# Reading a minibinder interface on adenylyl-sulfate kinase

The starting design is an 86-residue helical minibinder that lies against adenylyl-sulfate kinase from Desulfovibrionaceae, mainly through its second and third helices.

Target sequence: MEPKVIWITGLSGAGKTTMARQLAVQLEGKGLSPVLLDGDAVREAIGDENCGHDRHCRLVNAYRICRLAKMIADQGRIVIVATMSLFHEIHEWNRANYPSYYEVLLECDADVLKQRDSKGHYGRGENLPGIDIVPELPLKADIVLCNMDFSVPPEQLANDVIMGIEGKLS

Starting design: GQKERERELAEEVLEVIRRAIRGEIDKEEKEERLREIQPEMKNKKLRISINAHVSYVDYLKSMGVEPDADEEVEEIRKEFEKVIEQ

Predicted complex (target, then binder):
Amino acid sequence: MEPKVIWITGLSGAGKTTMARQLAVQLEGKGLSPVLLDGDAVREAIGDENCGHDRHCRLVNAYRICRLAKMIADQGRIVIVATMSLFHEIHEWNRANYPSYYEVLLECDADVLKQRDSKGHYGRGENLPGIDIVPELPLKADIVLCNMDFSVPPEQLANDVIMGIEGKLS
Amino acid sequence: GQKERERELAEEVLEVIRRAIRGEIDKEEKEERLREIQPEMKNKKLRISINAHVSYVDYLKSMGVEPDADEEVEEIRKEFEKVIEQ
Repeated sequence: MEPKVIWITGLSGAGKTTMARQLAVQLEGKGLSPVLLDGDAVREAIGDENCGHDRHCRLVNAYRICRLAKMIADQGRIVIVATMSLFHEIHEWNRANYPSYYEVLLECDADVLKQRDSKGHYGRGENLPGIDIVPELPLKADIVLCNMDFSVPPEQLANDVIMGIEGKLS
Repeated sequence: GQKERERELAEEVLEVIRRAIRGEIDKEEKEERLREIQPEMKNKKLRISINAHVSYVDYLKSMGVEPDADEEVEEIRKEFEKVIEQ
């Protein structure tokens, strides 16, 4: 397995964390020792009580995850990141700073999000003062996985990632 | 018939969403319950609609937005009914 960081992101409610755990299990079955960094778990472990949910703080937390992933990857471990952190600059930082990087976008149906945005819950924060909730979906994902109807079990999603990595290396 | 079964399954999903918004179940329990319900739902458009609405609620919560659980569920129920009646 050549990528040292596998980054799983996207808006899907279909279980980035569940897919990431299954990916770790499958890599362990191949004799590897991955480390899973779940974005929510990292935020909880750091426990920064001075940082809320505004865009600045979300970006600060995203960089914390990135730097932790690099620290672990530089020690020779495969790192799996599962996060809802959706920032172009984070994805660019990742590509520039990891020994090797594989980016997974888990996609949902964007048309419903657009409908809900017409009600003012999603977008530039006009109905939610001080909150910028525009997601910056990855522009250069190495694989896009579409489990929009929950029909694909997490084991298969994880296998698709492994096969995508192996196909890229061959 | 099938539409009535779909409404029954959709109501189970709506209750999962309500409880998730209220913080009564965590992310892992939400995903597990949805994974148990959705395979019995043969209407693919409805399964897609469910995932999209669940993703939207998850996104709002990650942004620190606390939607009203009963209002969101009622809005989502109306969207599910449109898909079912197609």

The binder's second helix pairs Lys27 with target Asp40 and Glu28 with target Arg21. Its third helix runs past target Met148 to Phe150, across the target loop around Gly13, and on toward target Ile133. From the fourth helix, Glu72 reaches target Arg116.

Every structure and every effect on binding here is a computational prediction, with nothing measured. Each variant is compared with the template, the best design so far, and all substitutions are in the binder.

## 1. Lys27 to His, Asn51 to Gln

Lys27 forms a salt bridge with target Asp40, while Asn51 hydrogen-bonds to the backbone of target Met148 and touches Phe150. Could these substitutions give the binder a tighter hold?

Result: No, the predicted hold is looser. No reliable placement emerges, so contacts cannot show which substitution is responsible.

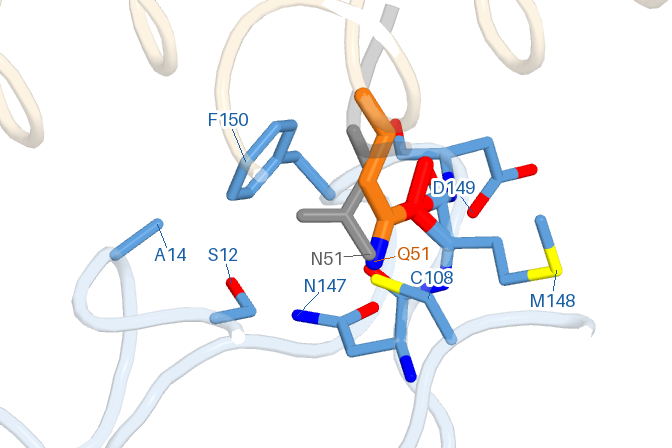
Asn51 to Gln near target Met148 and Phe150, with the old side chain gray, the new one orange and target residues blue. Dashes in these pictures mark polar contacts in a single prediction; the text follows the consensus of the predictions, so the two can differ.

## 2. Ser62 to Trp

Ser62, late in the third helix, hydrogen-bonds through its backbone to target His53. With tryptophan here, does the binder bind more or less avidly?

Result: More avidly, the prediction suggests, and Trp62 joins the template. It rests against target Arg58, Met84, Ser85 and Phe87, probably burying surface that serine cannot reach. Binder Arg35 also gains a hydrogen bond to target Thr18.

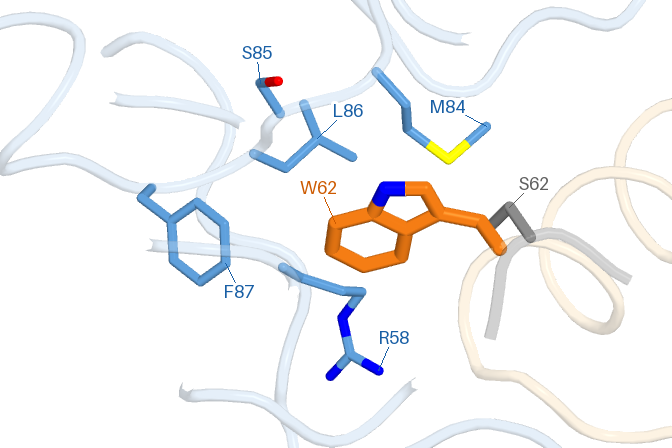
Ser62 to Trp beside target Arg58, Met84 and Phe87.

## 3. Met63 to Ser

Next door, Met63 lies against target Ile131 and Ile133. Can you tell whether binding gets worse or better with serine?

Result: Worse, most likely, as modelled. Serine only grazes those isoleucines, suggesting that this greasy patch needs a longer, less polar partner.

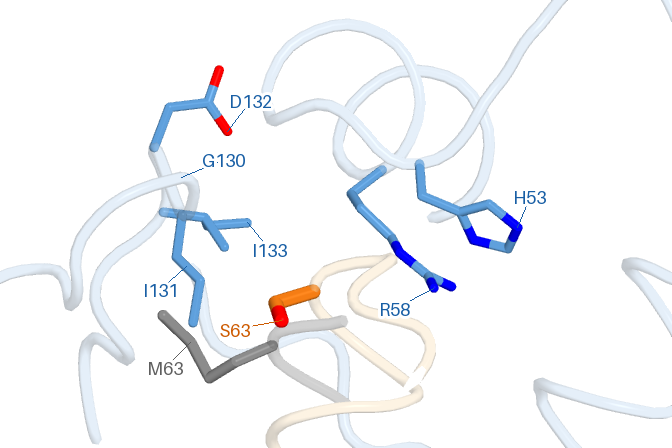
Met63 to Ser near target Arg58, Ile131 and Ile133.

## 4. Ala52 to Lys

Ala52, midway along the third helix, touches target Val112. Does lysine raise, lower or preserve binding?

Result: It lowers predicted binding, although Lys52 keeps that contact, reaches target Met148 and forms a salt bridge with Asp109. Perhaps the new pairing does not repay the cost of confining a long, charged side chain.

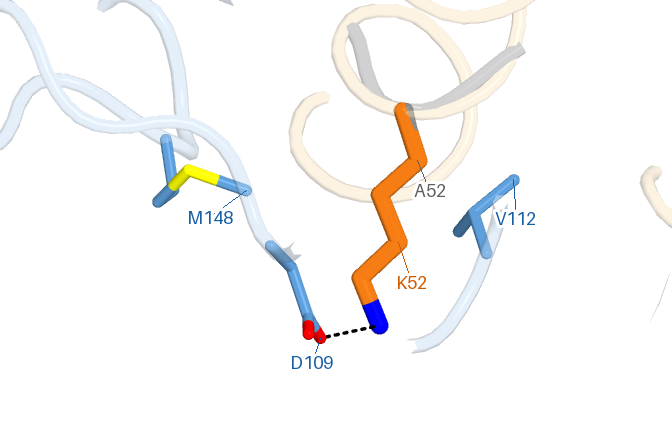
Ala52 to Lys among target Asp109, Val112 and Met148.

## 5. Leu34 to Ala, Arg47 to Ala, Asn51 to Met, Ile76 to Ala

Arg47 makes a salt bridge with target Asp149, and Asn51 hydrogen-bonds to the target backbone at Ala14 and Met148. Leu34 has no consistent partner, and Ile76 only brushes target Arg116. Could these substitutions together tighten the hold?

Result: No, the computed hold is far looser, and the binder's position becomes uncertain. Losing the polar groups at 47 and 51 is a plausible cause, though no substitution is isolated.

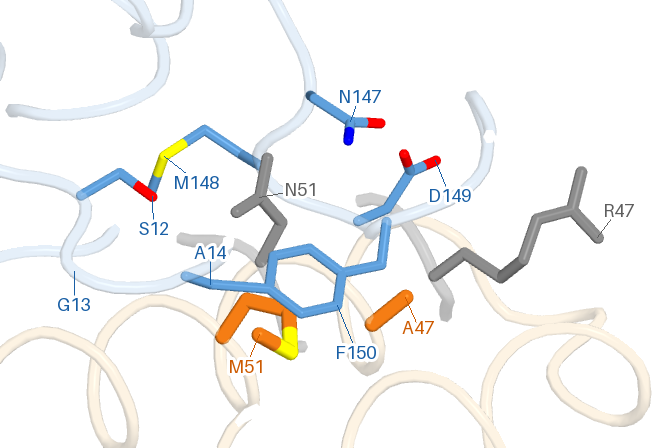
Asn51 to Met and Arg47 to Ala near target Ala14, Met148 and Asp149.

## 6. Glu72 to Lys

Glu72 forms a salt bridge with target Arg116. After the change to lysine, is binding more or less avid?

Result: Far less avid, by prediction. The model finds no convincing arrangement, possibly because a positive charge now faces the arginine.

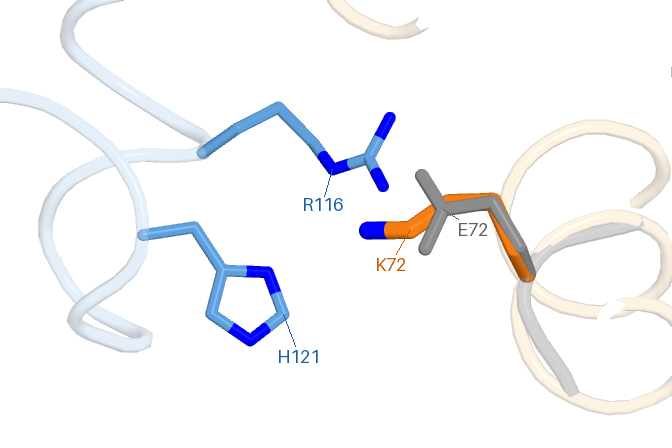
Glu72 to Lys, laid onto the earlier design's pose, near target Arg116 and His121.

## 7. Leu34 to Met

Leu34, in the second helix, makes no lasting target contact in this template. Would you say binding gets worse or better with methionine?

Result: Most likely worse, the calculation says. Methionine finds no regular partner either, so the contacts leave the decline unexplained.

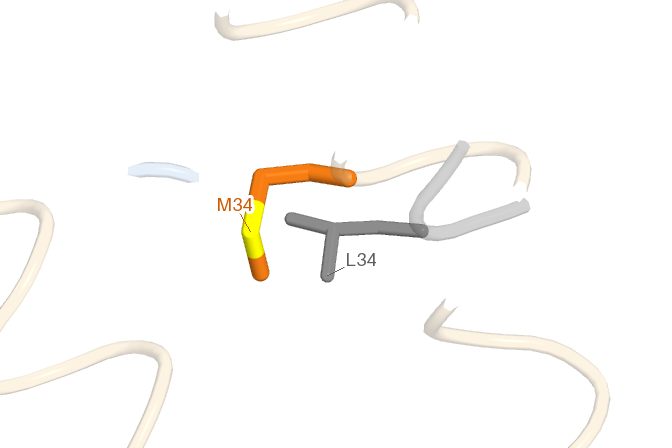
Leu34 to Met, with no target residue close enough to draw.

## 8. Glu28 to Leu

Glu28 lies against target Arg21 and pairs with its charge. Does leucine raise, lower or preserve binding?

Result: It lowers predicted binding sharply. Leu28 only skims target Thr17 and Arg21, so in this template it apparently gives up the salt bridge for little packing in return.

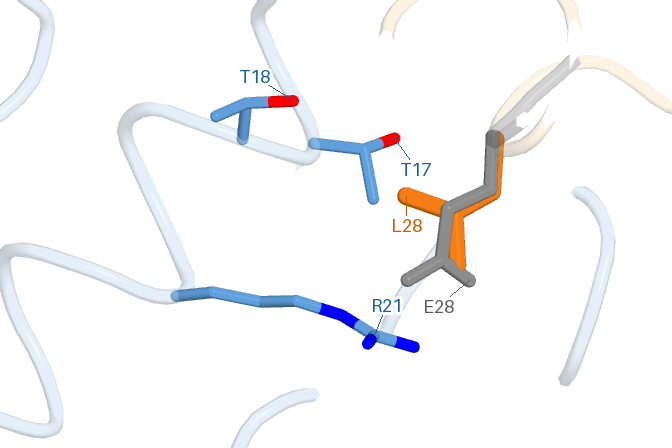
Glu28 to Leu beside target Thr17, Thr18 and Arg21.

## 9. Arg35 to Tyr, Tyr56 to Leu

Arg35, in the second helix, hydrogen-bonds to target Thr18 and touches Pro154. Tyr56, in the third, meets target Leu113, Arg116 and Tyr122. Could this pair of substitutions give a tighter hold?

Result: Yes, the modelled hold is tighter, and both enter the template. Tyr35 contacts target Ala14, Thr18, Phe150 and Pro154 and hydrogen-bonds to the Ala14 backbone, while Leu56 keeps its predecessor's partners. A ring may suit that largely nonpolar patch better than arginine, but this variant cannot divide the credit.

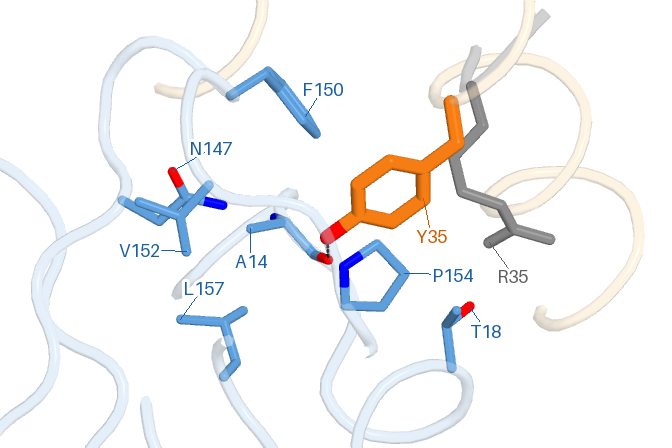
Arg35 to Tyr among target Ala14, Thr18, Phe150 and Pro154.

## 10. Tyr35 to Val, Arg47 to Asn, Asn51 to Gln, Ser55 to Leu

Each original residue hydrogen-bonds to the target backbone: Tyr35 at Ala14, Arg47 at Asp149, Asn51 at Gly13, Ala14 and Met148, and Ser55 at Leu11 and Gly13. With all of them replaced, does the binder bind more or less avidly?

Result: Far less avidly, it seems from the model, which offers no dependable placement. Backbone hydrogen bonds demand precise reach, and these substitutions may disrupt that network together.

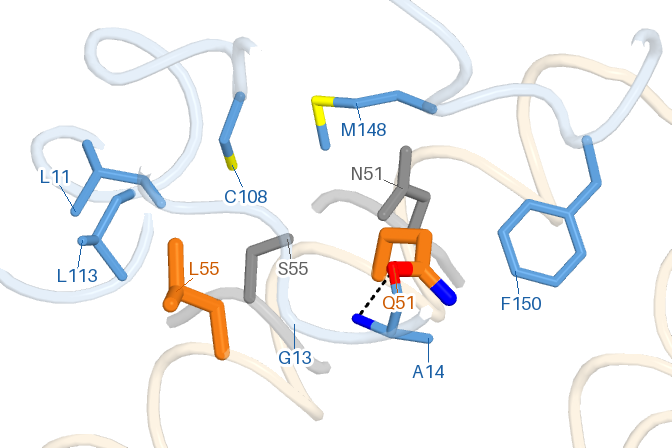
Asn51 to Gln and Ser55 to Leu near target Leu11, Gly13 and Met148.

## 11. Ser55 to Lys

Ser55 sits against target Ser12 and bonds to the backbone on either side. Can you tell whether lysine alone makes binding worse or better?

Result: Far worse, most likely, on the computed evidence. Lys55 touches target Leu11 and forms a salt bridge with Glu107, which apparently fails to replace serine's backbone bonds here.

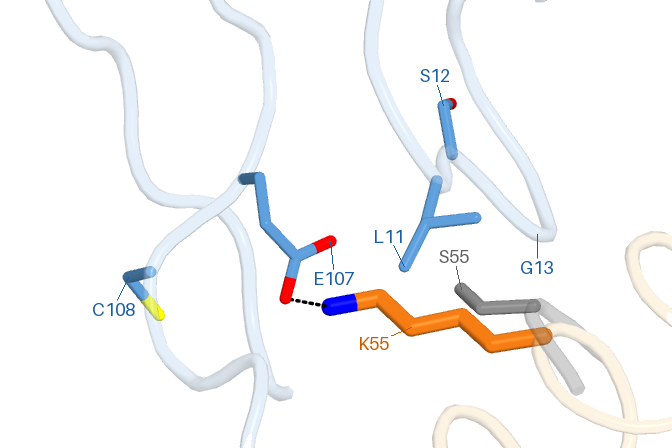
Ser55 to Lys near target Leu11, Gly13 and Glu107.

## 12. Tyr35 to Ile

Tyr35 bonds to the backbone of target Ala14 and touches Thr18, Phe150 and Pro154. Does isoleucine raise, lower or preserve binding?

Result: It roughly preserves predicted binding, and the template keeps tyrosine. Ile35 retains target Thr18 and Pro154, while binder Glu31 gains a hydrogen bond to the backbone of target Thr17. Tyrosine's own hydrogen bond therefore looks dispensable.

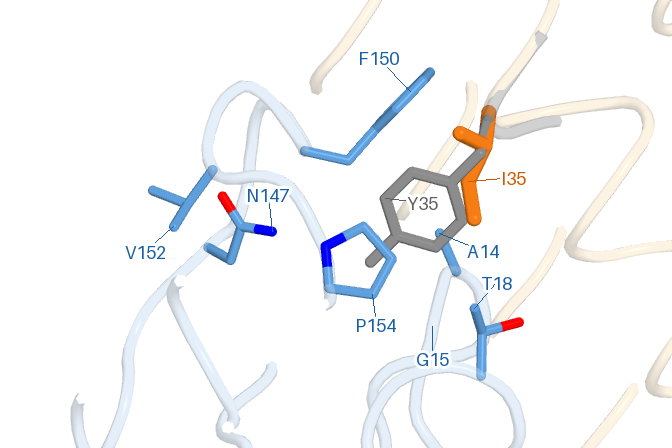
Tyr35 to Ile beside target Ala14, Thr18 and Pro154.

## 13. Gln38 to Val

Gln38, in the second helix, leans on target Phe150. Could valine tighten the hold?

Result: Yes, a tighter hold is predicted, and Val38 is carried forward. Valine touches the same ring, and binder Leu34 now joins it. A compact hydrocarbon probably suits the phenylalanine better than a flexible amide.

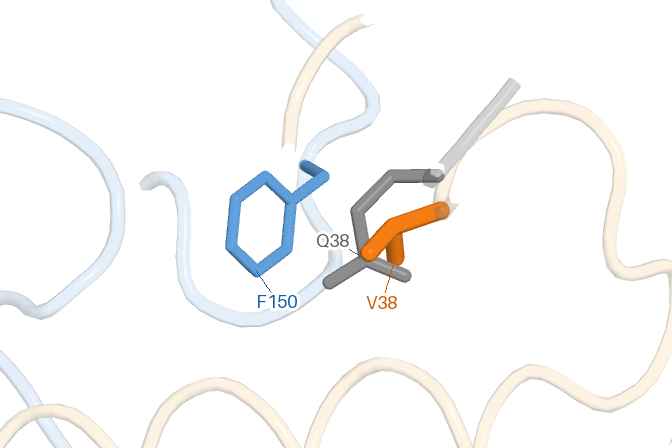
Gln38 to Val beside target Phe150.

## 14. Leu56 to Tyr

Leu56 rests on target Leu113 and Arg116. With tyrosine restored, is binding more or less avid?

Result: Apparently neither; computed binding looks unchanged, and leucine stays. Tyr56 additionally reaches target Asp117 and Tyr122, but the packing common to both side chains seems sufficient.

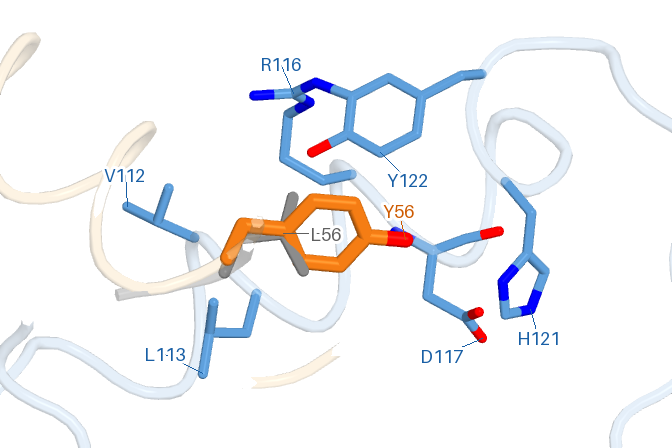
Leu56 to Tyr near target Leu113, Arg116, Asp117 and Tyr122.

## 15. Glu28 to Leu, Ser55 to Lys, Leu56 to Tyr, Lys61 to Gly

Glu28 pairs with target Arg21, and Ser55 touches target Leu11 and bonds to the Gly13 backbone. Leu56 meets target Leu113 and Arg116, while Lys61 hardly reaches target His53. Does this combination make binding worse or better?

Result: Better, most likely, according to the model, and all four substitutions enter the template. Leu28 now settles against target Thr17, Thr18 and Arg21. Lys55 lies along target Leu11 and Ser12 and hydrogen-bonds to the Asp109 backbone. Positions 56 and 61 keep their partners, and binder Glu31 gains hydrogen bonds to target Lys16 and Thr17.

Leu28 and Lys55 each fare far worse alone on earlier templates. A small shift in seating may accommodate them here, but no single substitution can be credited.

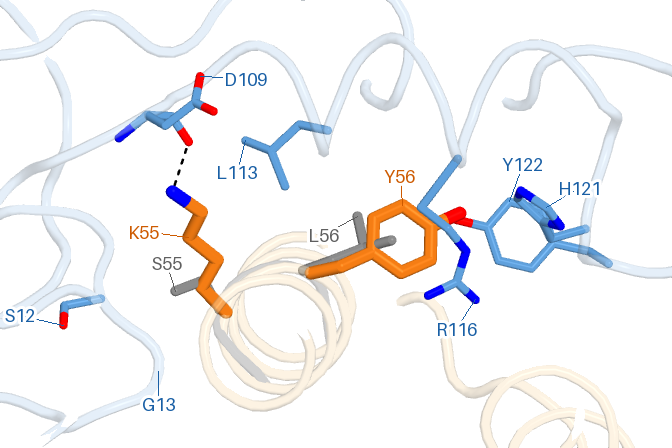
Ser55 to Lys and Leu56 to Tyr near target Ser12, Asp109, Leu113 and Arg116.

## 16. Leu28 to Ile, Leu34 to Phe, Met63 to Phe, Glu72 to Met

Leu28 contacts target Thr17, Thr18 and Arg21, and Leu34 touches target Phe150. Met63 meets target Arg58 and Gly130, and Glu72 pairs with target Arg116. Do these substitutions raise, lower or preserve binding?

Result: They lower predicted binding greatly, and the template stands. No trustworthy arrangement emerges. The lost charge at 72 and crowding by the new rings are possible causes that cannot be separated.

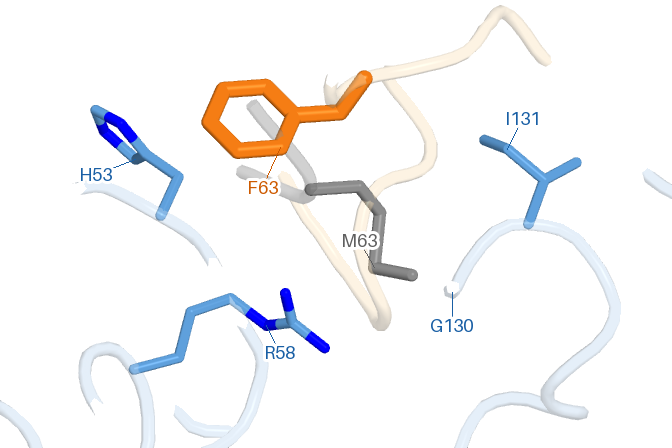
Met63 to Phe, laid onto the earlier design's pose, near target Arg58, Gly130 and Ile131.

## What the target wants

The best design overall is variant 15: GQKERERELAEEVLEVIRRAIRGEIDKLEKEERLYEIVPEMKNKKLRISINAHVKYVDYLGWMGVEPDADEEVEEIRKEFEKVIEQ

It carries Leu28, Tyr35, Val38, Lys55, Gly61 and Trp62, with Tyr56 back as it began. Its predicted binding is far better than the starting design's, and its interface is modelled with confidence.

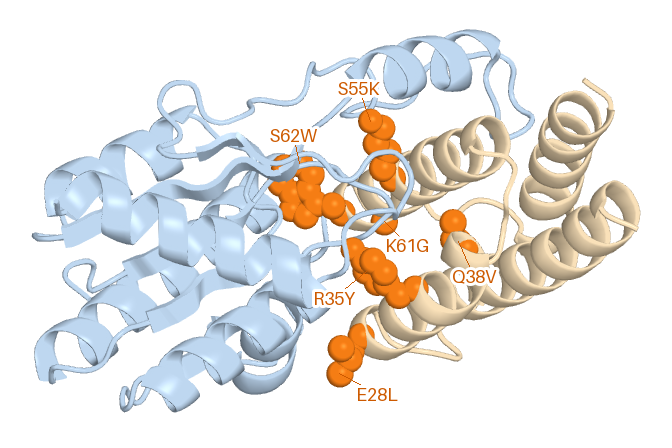
The final complex, with the target pale blue, the binder pale orange and side chains that differ from the start as orange spheres.

The predictions favor nonpolar packing at both ends of the site. At one end, binder Trp62 covers the target loop from Met84 to Phe87, with methionine preferred to serine at 63. At the other, binder Leu34 and Val38 meet target Phe150. Tyrosine or isoleucine serves at binder position 35, and tyrosine or leucine at 56.

They also favor keeping an acid at binder position 72, opposite target Arg116. Binder Arg47 and Asn51, which bond to the target loop at Met148 and Asp149, look worth preserving too, though they change only alongside other residues.

They disfavor reversing the charge at 72, replacing the small Ala52 with lysine, and putting methionine at 34. Binder positions 28 and 55 depend on context: glutamate and serine win the single comparisons, while leucine and lysine are favored only within the combination where both sit closely against the target.